# Side-chain changes in an antibody against a DUF739 family protein

The starting design is an antibody Fv, a pair of heavy and light variable domains, and modelling finds no reliable way for it to sit on its target, a DUF739 family protein from Negativicutes. Nothing here is measured in an experiment: structures and binding effects alike are computed predictions.

Target sequence: MTNSQELEIQLVRKRKSKKALANALCISEMALSNKMKGKSEFKASEISRTATFLDLTRDERDSIFFAC

Starting design: VH: QVQLVESGGGVVRPGRSLRLSCAASGFTDDDYRMNWVRQAPGKGLEWVAYIGDFLDVTYYRDSVKGRFTISRDDSKNTLYLQMNSLRTEDTAVYYCARELVIDGDDGGEAPVIEVWGLGTTVTVSS VL: DIVMTQSPLSLSVTPGEPASISCRSSQSLLKSKDYNDVDWYLQKPGHSPQLLIYLDSNRASGVPDRFSGSGSGTEYTLKISRVEAEDVGVYYCMQTLQLPFTFGQGTKLEIK

Modelled complex:
Amino acid sequence: MTNSQELEIQLVRKRKSKKALANALCISEMALSNKMKGKSEFKASEISRTATFLDLTRDERDSIFFAC
Amino acid sequence: QVQLVESGGGVVRPGRSLRLSCAASGFTDDDYRMNWVRQAPGKGLEWVAYIGDFLDVTYYRDSVKGRFTISRDDSKNTLYLQMNSLRTEDTAVYYCARELVIDGDDGGEAPVIEVWGLGTTVTVSS
Amino acid sequence: DIVMTQSPLSLSVTPGEPASISCRSSQSLLKSKDYNDVDWYLQKPGHSPQLLIYLDSNRASGVPDRFSGSGSGTEYTLKISRVEAEDVGVYYCMQTLQLPFTFGQGTKLEIK
């Protein structure tokens, strides 16, 4: 289950735009918005690309994408 | 070109409420990260509140947490700051400020707070 | 909270002379690799703040090249190579590394 609030906080803290993340994932901004709202899921490749793009630590990545 | 105009300031007694508005013009169809920043008379700038561009995630400075609420009405392109339980130390000029993405060719792209409103004055006194 | 400390708090400068304003943070503002999350603003008398420098050393659009930013770790500097009358106002550094965002106290620049 994705913690989209924490992902948005990371975008703000890392000073990255919605557009830049969508480009890094090779998806449209609309597709990214749908994933953030829980209308579709992040793929494993998209989780990996997000972690690289935002230079996330393992704890940060897990708190966003693998929260229980 | 985006312009921001605040309104709703005034003189109130402690414990009362005010709602500030920030009207955006120059028509953009994007959600933006928005902030409220205040400046007490003769003092420096102080960040107050943040609202995000995806899920309207909010964050507040500790001294206003629980009393102030930032919100947005996208249909009116308007940002709000609901200020409850006002204190004399909340006296300030309040600015709304909008983040814009500044594109760089070398990966220097960044959301920065570039567009500021004119300010609206809030005075809390007995 | 990250504390931003500016010095000096006031400057009086003869036109054409250089000026330098420093900002010290209570912790490193290094974001990733070589980026430092400090921005500089100018508030001219009677006006809203305007962005001068972002990410430590990048000039905002329309900002003259006499303004420059530099620094690393916890020490950051804004330099004006030749001060002009239009540079009068209060200068603020701000960190955006983490919420809550915080400003320095401001440095008032005046013309002698």

Residues are numbered sequentially along each chain, not by an antibody scheme. Each variant is built on, and compared with, the baseline: the best design so far.

## Heavy L55N/V57P and light Y54D

Suppose heavy L55N/V57P and light Y54D are introduced. Is binding predicted to drop? Yes, it is, and the starting design remains the baseline.

CDR-H2 trades two aliphatic side chains for an amide and a backbone-restricting proline, while a light framework aromatic becomes an acid. Neither design docks convincingly, so contacts cannot explain the loss.

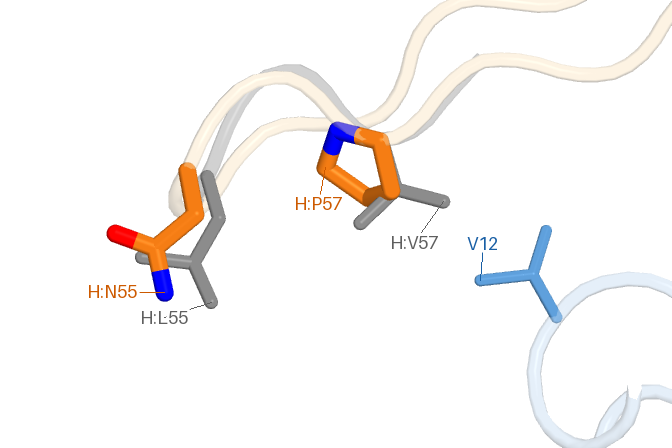
Heavy L55N/V57P near target Val12, with the old binder laid onto the new pose; old side chains are grey, new ones orange and target residues blue. Dashes in these pictures mark polar contacts in a single prediction; the text counts only contacts that most of the models share.

## Heavy L55I

Does heavy L55I leave predicted affinity intact? Yes, it is about the same, and the change is not kept.

Isoleucine preserves the size and hydrophobic character of this CDR-H2 residue, which may be why little happens. The binder's placement is uncertain both before and after.

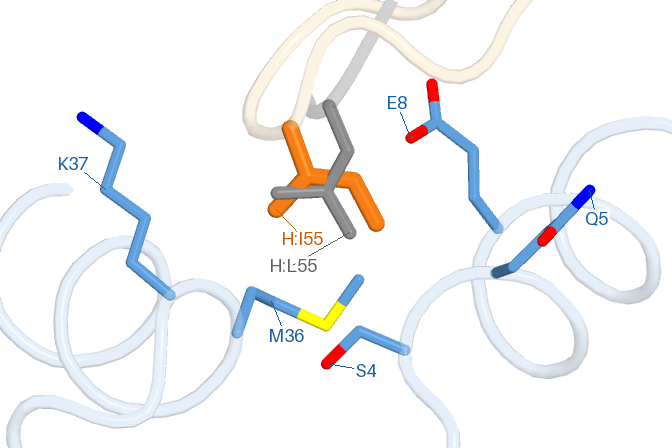
Heavy L55I with target Ser4, Gln5, Glu8, Met36 and Lys37.

## Light K31F

Does predicted binding rise after light K31F? Yes, it rises, and this variant becomes the baseline.

The binder now settles into a credible pose, with light Phe31 of CDR-L1 resting against target Arg15. A plausible reason is that lysine would repel arginine, whereas an aromatic ring offers it a flat, uncharged surface.

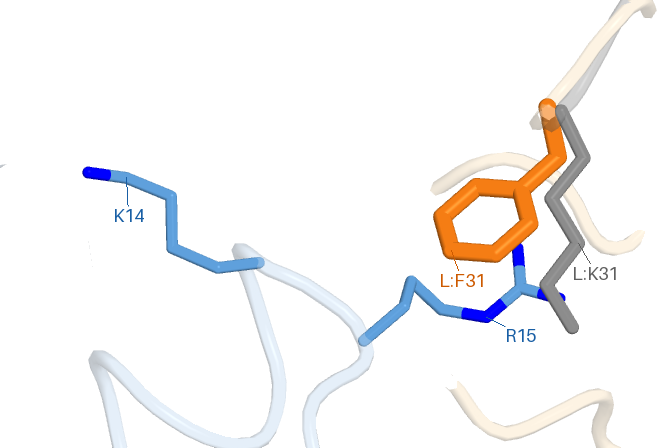
Light K31F with target Lys14 and Arg15, the old binder laid onto the new pose.

## Heavy V112A

Is heavy V112A predicted to favour binding or disfavour it? It is predicted to disfavour it, so valine stays.

Heavy Val112, in CDR-H3, has no lasting contact with the target, yet shortening it leaves the binder without a dependable pose. It may support the loop from within, though the contacts do not show this.

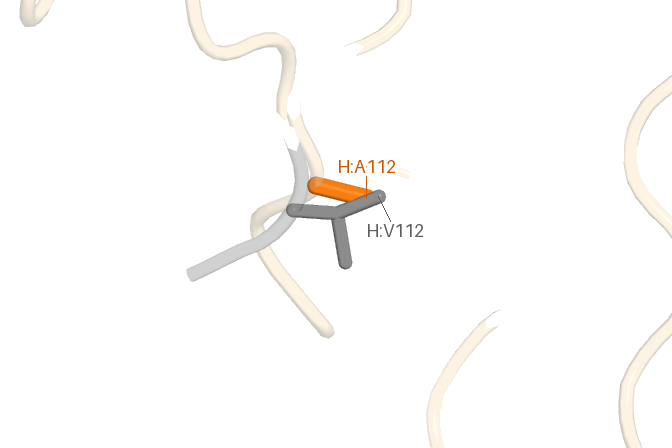
Heavy V112A, laid onto the earlier design's pose, with no target residue close enough to draw.

## Heavy D30S/D56L/G108E

What does heavy D30S/D56L/G108E do to the modelled strength of the complex? It strengthens it, and all three changes enter the baseline.

In CDR-H3, heavy Gly108 only grazes target Arg15, while its replacement, Glu108, lies against target Lys16 and forms a salt bridge with it. Heavy position 56 brushes target Glu8 with either side chain, so removing its charge may ease repulsion. Heavy position 30 has no stable contact either way. The salt bridge is an appealing explanation, but no variant isolates it.

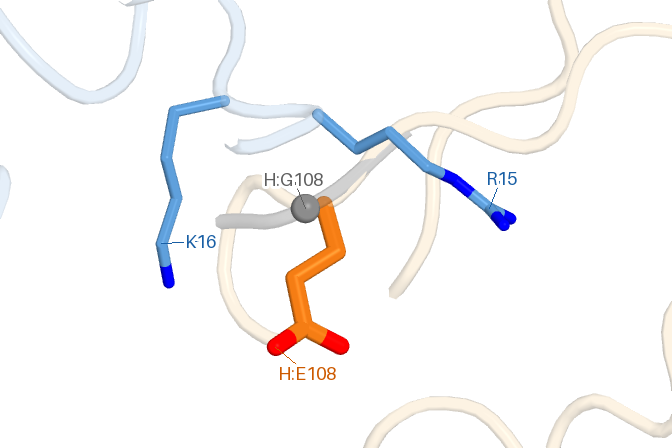
Heavy G108E with target Arg15 and Lys16.

## Heavy L55K

Assume heavy L55K is introduced. Is binding expected to drop? No, it is predicted to stay about level, and the baseline keeps leucine.

Heavy Leu55 nestles against target Ser4, Gln5 and Glu8, with backbone hydrogen bonds to Gln5 and Glu8. Lysine merely skims Glu8, and neighbouring heavy Phe54 loses its packing against target Ser33 and Lys37.

Gains elsewhere may compensate. Heavy Asp31 forms a salt bridge with target Lys18, and heavy Arg33 hydrogen-bonds to the backbone of target Lys16. Heavy Asp53 exchanges a like-charge encounter with target Glu8 for a backbone hydrogen bond to it.

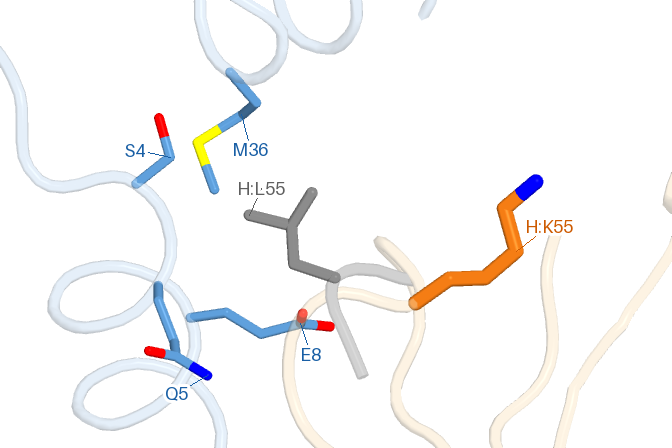
Heavy L55K with target Ser4, Gln5, Glu8 and Met36.

## Heavy G52S/E99L and light L97R

Do heavy G52S/E99L and light L97R leave affinity as it is? No, predicted affinity increases, and all three are carried forward.

Heavy Ser52 gives CDR-H2 a hydrogen bond to target Glu8, where glycine makes no regular contact. Heavy position 99 does not engage the target before or after. In CDR-L3, light Leu97's backbone hydrogen bond to target Arg15 gives way to a positive charge close to that same arginine. This looks unfavourable, so the heavy changes may be outweighing a cost, but their shares cannot be separated.

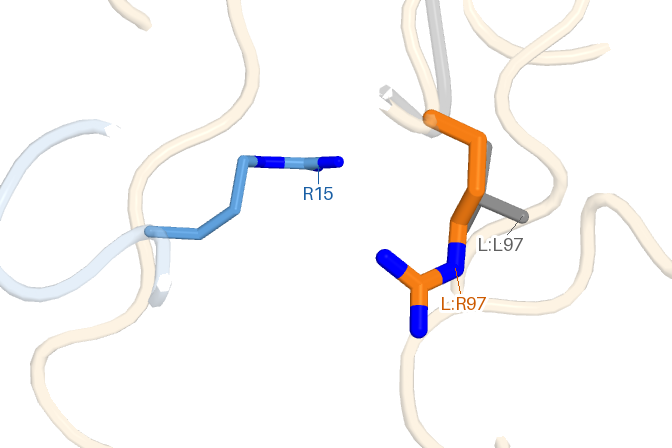
Light L97R with target Arg15.

## Light Q98E

Does computed binding rise after light Q98E? No, it stays roughly flat, and glutamine is retained.

An acid in CDR-L3 might seem suited to the target's basic residues, but neither light Gln98 nor Glu98 makes a persistent contact. The charge apparently finds no partner on the target.

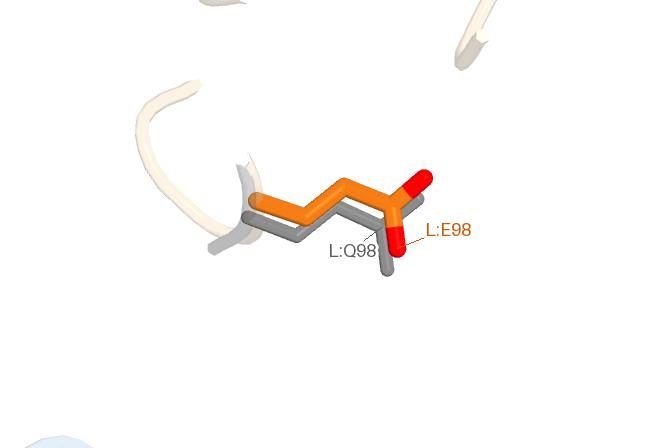
Light Q98E, with no target residue near enough to draw.

## Heavy S52Y/L55N/V57D

Does heavy S52Y/L55N/V57D favour binding or disfavour it? The prediction strongly disfavours it, and the baseline stands.

In the baseline, heavy Ser52 hydrogen-bonds to target Glu8, heavy Leu55 lies along the same helix, and heavy Val57 presses on target Gln5, Glu8 and Ile9. The variant has no trustworthy pose. Tyrosine may be too bulky for serine's place, and aspartate may repel Glu8, but no single change can be blamed.

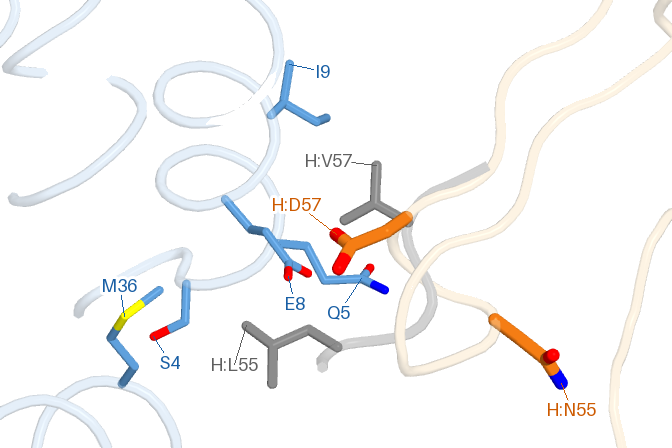
Heavy L55N/V57D, laid onto the earlier design's pose, with target Ser4, Gln5, Glu8, Ile9 and Met36.

## Heavy F54L and light D37Y/L99P

What do heavy F54L and light D37Y/L99P do to the strength of the complex? They are predicted to weaken it greatly, and none is kept.

Heavy Phe54 spans target Glu8, Lys18, Ser33, Met36 and Lys37. Light Asp37 forms a salt bridge with target Arg15, and light Leu99 just reaches target Val12. The variant cannot be placed with confidence, perhaps because removing both the ring and the acid loosens separate parts of the interface at once.

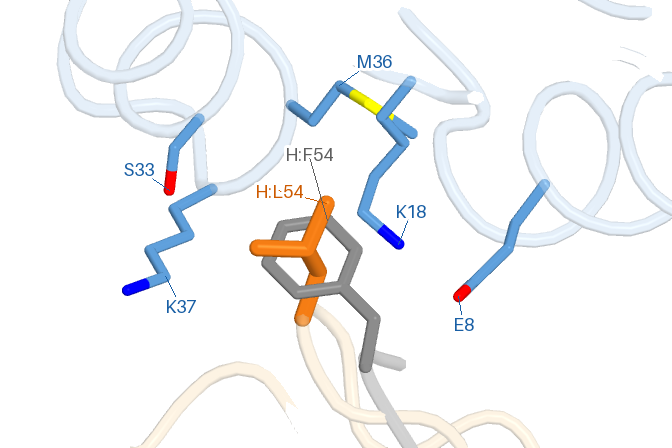
Heavy F54L with target Glu8, Lys18, Ser33, Met36 and Lys37.

## Heavy F54L/L55S/V57F

Suppose heavy F54L/L55S/V57F is introduced. Is binding predicted to drop? Yes, sharply, so the baseline is unchanged.

All three original CDR-H2 residues fit against the target's helices, and no clear pose survives their replacement. Smaller side chains at heavy positions 54 and 55 may leave gaps, while a ring at 57 may crowd target Gln5, Glu8 and Ile9. Since heavy L55K alone is tolerated, losing that leucine is unlikely to be the whole story.

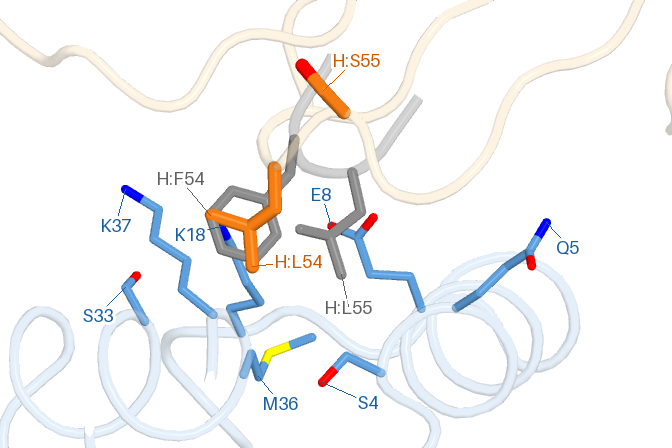
Heavy F54L/L55S with target Ser4, Gln5, Glu8, Lys18, Ser33, Met36 and Lys37.

## Heavy S52G/Y59R/G107S

Does heavy S52G/Y59R/G107S leave affinity intact? No, predicted affinity falls steeply, and the variant is set aside.

In the baseline, heavy Ser52 bonds to target Glu8, heavy Tyr59 lightly meets target Ile9, Val12 and Arg13, and heavy Gly107 hydrogen-bonds to target Ser17, backbone to backbone. The variant's placement is unresolved. Earlier baselines dock with heavy Gly52, so suspicion falls more on the other changes: arginine could repel target Arg13, and serine could disturb a turn that glycine allows.

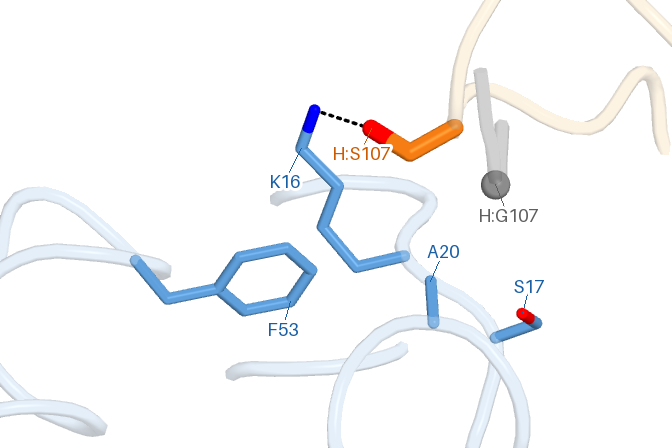
Heavy G107S with target Lys16, Ser17, Ala20 and Phe53.

## Heavy A110I

Does modelled binding rise after heavy A110I? Yes, it rises, and isoleucine joins the baseline.

This CDR-H3 position makes only glancing contact with target Arg15 in both designs, so its contacts do not explain the gain. The larger, branched side chain might steady the loop.

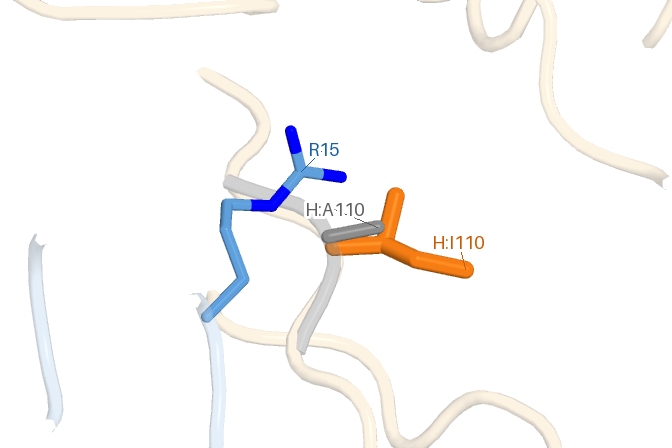
Heavy A110I with target Arg15.

## Light D37Y

Is light D37Y expected to favour binding or disfavour it? It is expected to disfavour it, and aspartate stays.

Light Tyr37 leans on target Arg15 but cannot replace the salt bridge made by Asp37. Heavy Glu109 also loses a backbone hydrogen bond to that arginine, while light Phe31 gains packing against target Lys14. As a lone change, this suggests that charge pairing is worth more here than added packing.

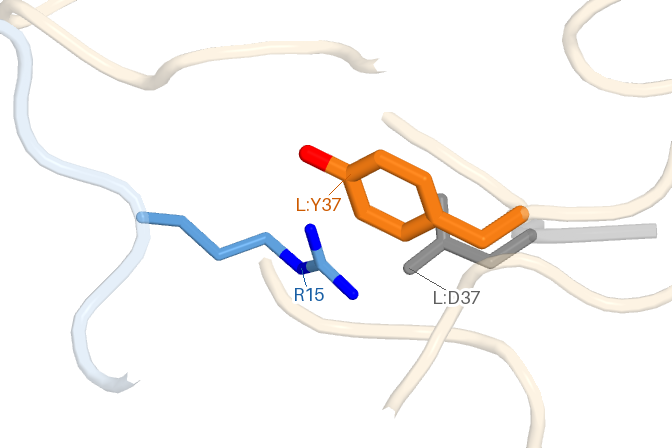
Light D37Y with target Arg15.

## Heavy L55K/V101P/P111L

What does heavy L55K/V101P/P111L do to the computed strength of the complex? It weakens it severely, and the baseline holds.

Heavy Lys55 again trades leucine's packing and backbone bonds for a faint touch on target Glu8. Heavy Phe54 comes away from target Lys37, and heavy Val57 from target Gln5. New contacts do not make up the loss: heavy Asp31 meets target Lys18, heavy Ser52 and Asp53 gain contacts with target Glu8, and heavy Leu111 sits more firmly on target Arg15 than proline does. Heavy position 101 stays out of regular contact. Because L55K alone is about neutral, adding one proline to CDR-H3 and removing another may be the trouble, by reshaping the loop.

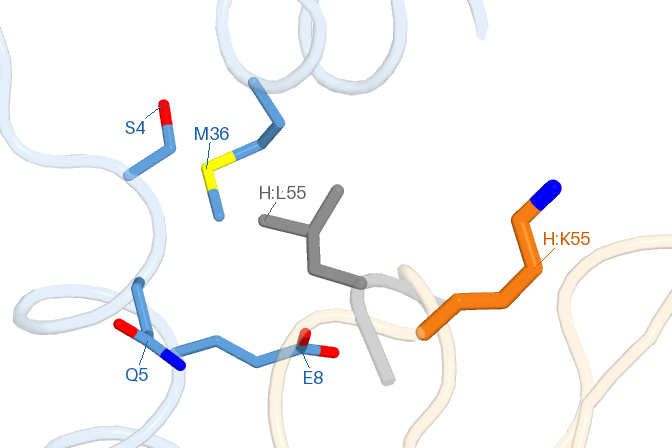
Heavy L55K with target Ser4, Gln5, Glu8 and Met36.

## The resulting design

The best design carries heavy D30S/G52S/D56L/E99L/G108E/A110I and light K31F/L97R. It is predicted to bind far better than the start, although its modelled interface is only moderately certain.

Final sequence: VH: QVQLVESGGGVVRPGRSLRLSCAASGFTDSDYRMNWVRQAPGKGLEWVAYISDFLLVTYYRDSVKGRFTISRDDSKNTLYLQMNSLRTEDTAVYYCARLLVIDGDDGEEIPVIEVWGLGTTVTVSS VL: DIVMTQSPLSLSVTPGEPASISCRSSQSLLFSKDYNDVDWYLQKPGHSPQLLIYLDSNRASGVPDRFSGSGSGTEYTLKISRVEAEDVGVYYCMQTRQLPFTFGQGTKLEIK

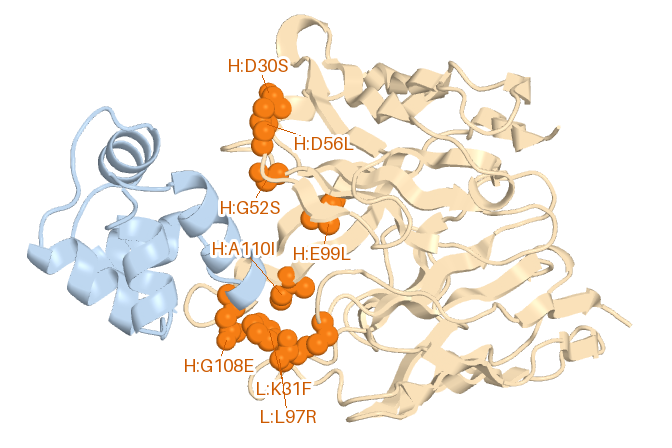
The whole final complex, with the target pale blue, the binder pale orange and side chains that differ from the start as orange spheres.

## What this target wants from a binder

Along the target's helices, the predictions favour a closely fitted CDR-H2: a small hydrogen-bonding residue at heavy 52 for target Glu8, an aromatic at heavy 54 reaching target Met36 and Lys37, and a compact hydrophobic residue at heavy 57. These preferences are inferred from combined changes. Heavy Tyr50 and Tyr59 cover target Val12, while heavy Leu55 packs well but can give way to lysine.

At the target's loop, they favour surrounding Arg15 with an aromatic at light 31 and an acid at light 37, each supported by a single change. Backbone hydrogen bonds from heavy Gly107, heavy Glu109 and light Thr96 hold target Arg15 and Ser17. Isoleucine is preferred to alanine at heavy 110. The case for heavy Glu108 is weaker, since its salt bridge is not among the final contacts.

The predictions argue against replacing light Asp37 with tyrosine or trimming heavy Val112. More tentatively, they discourage shrinking heavy Phe54, putting bulk or charge at heavy 57, replacing heavy Tyr59 or Gly107, and moving prolines within CDR-H3.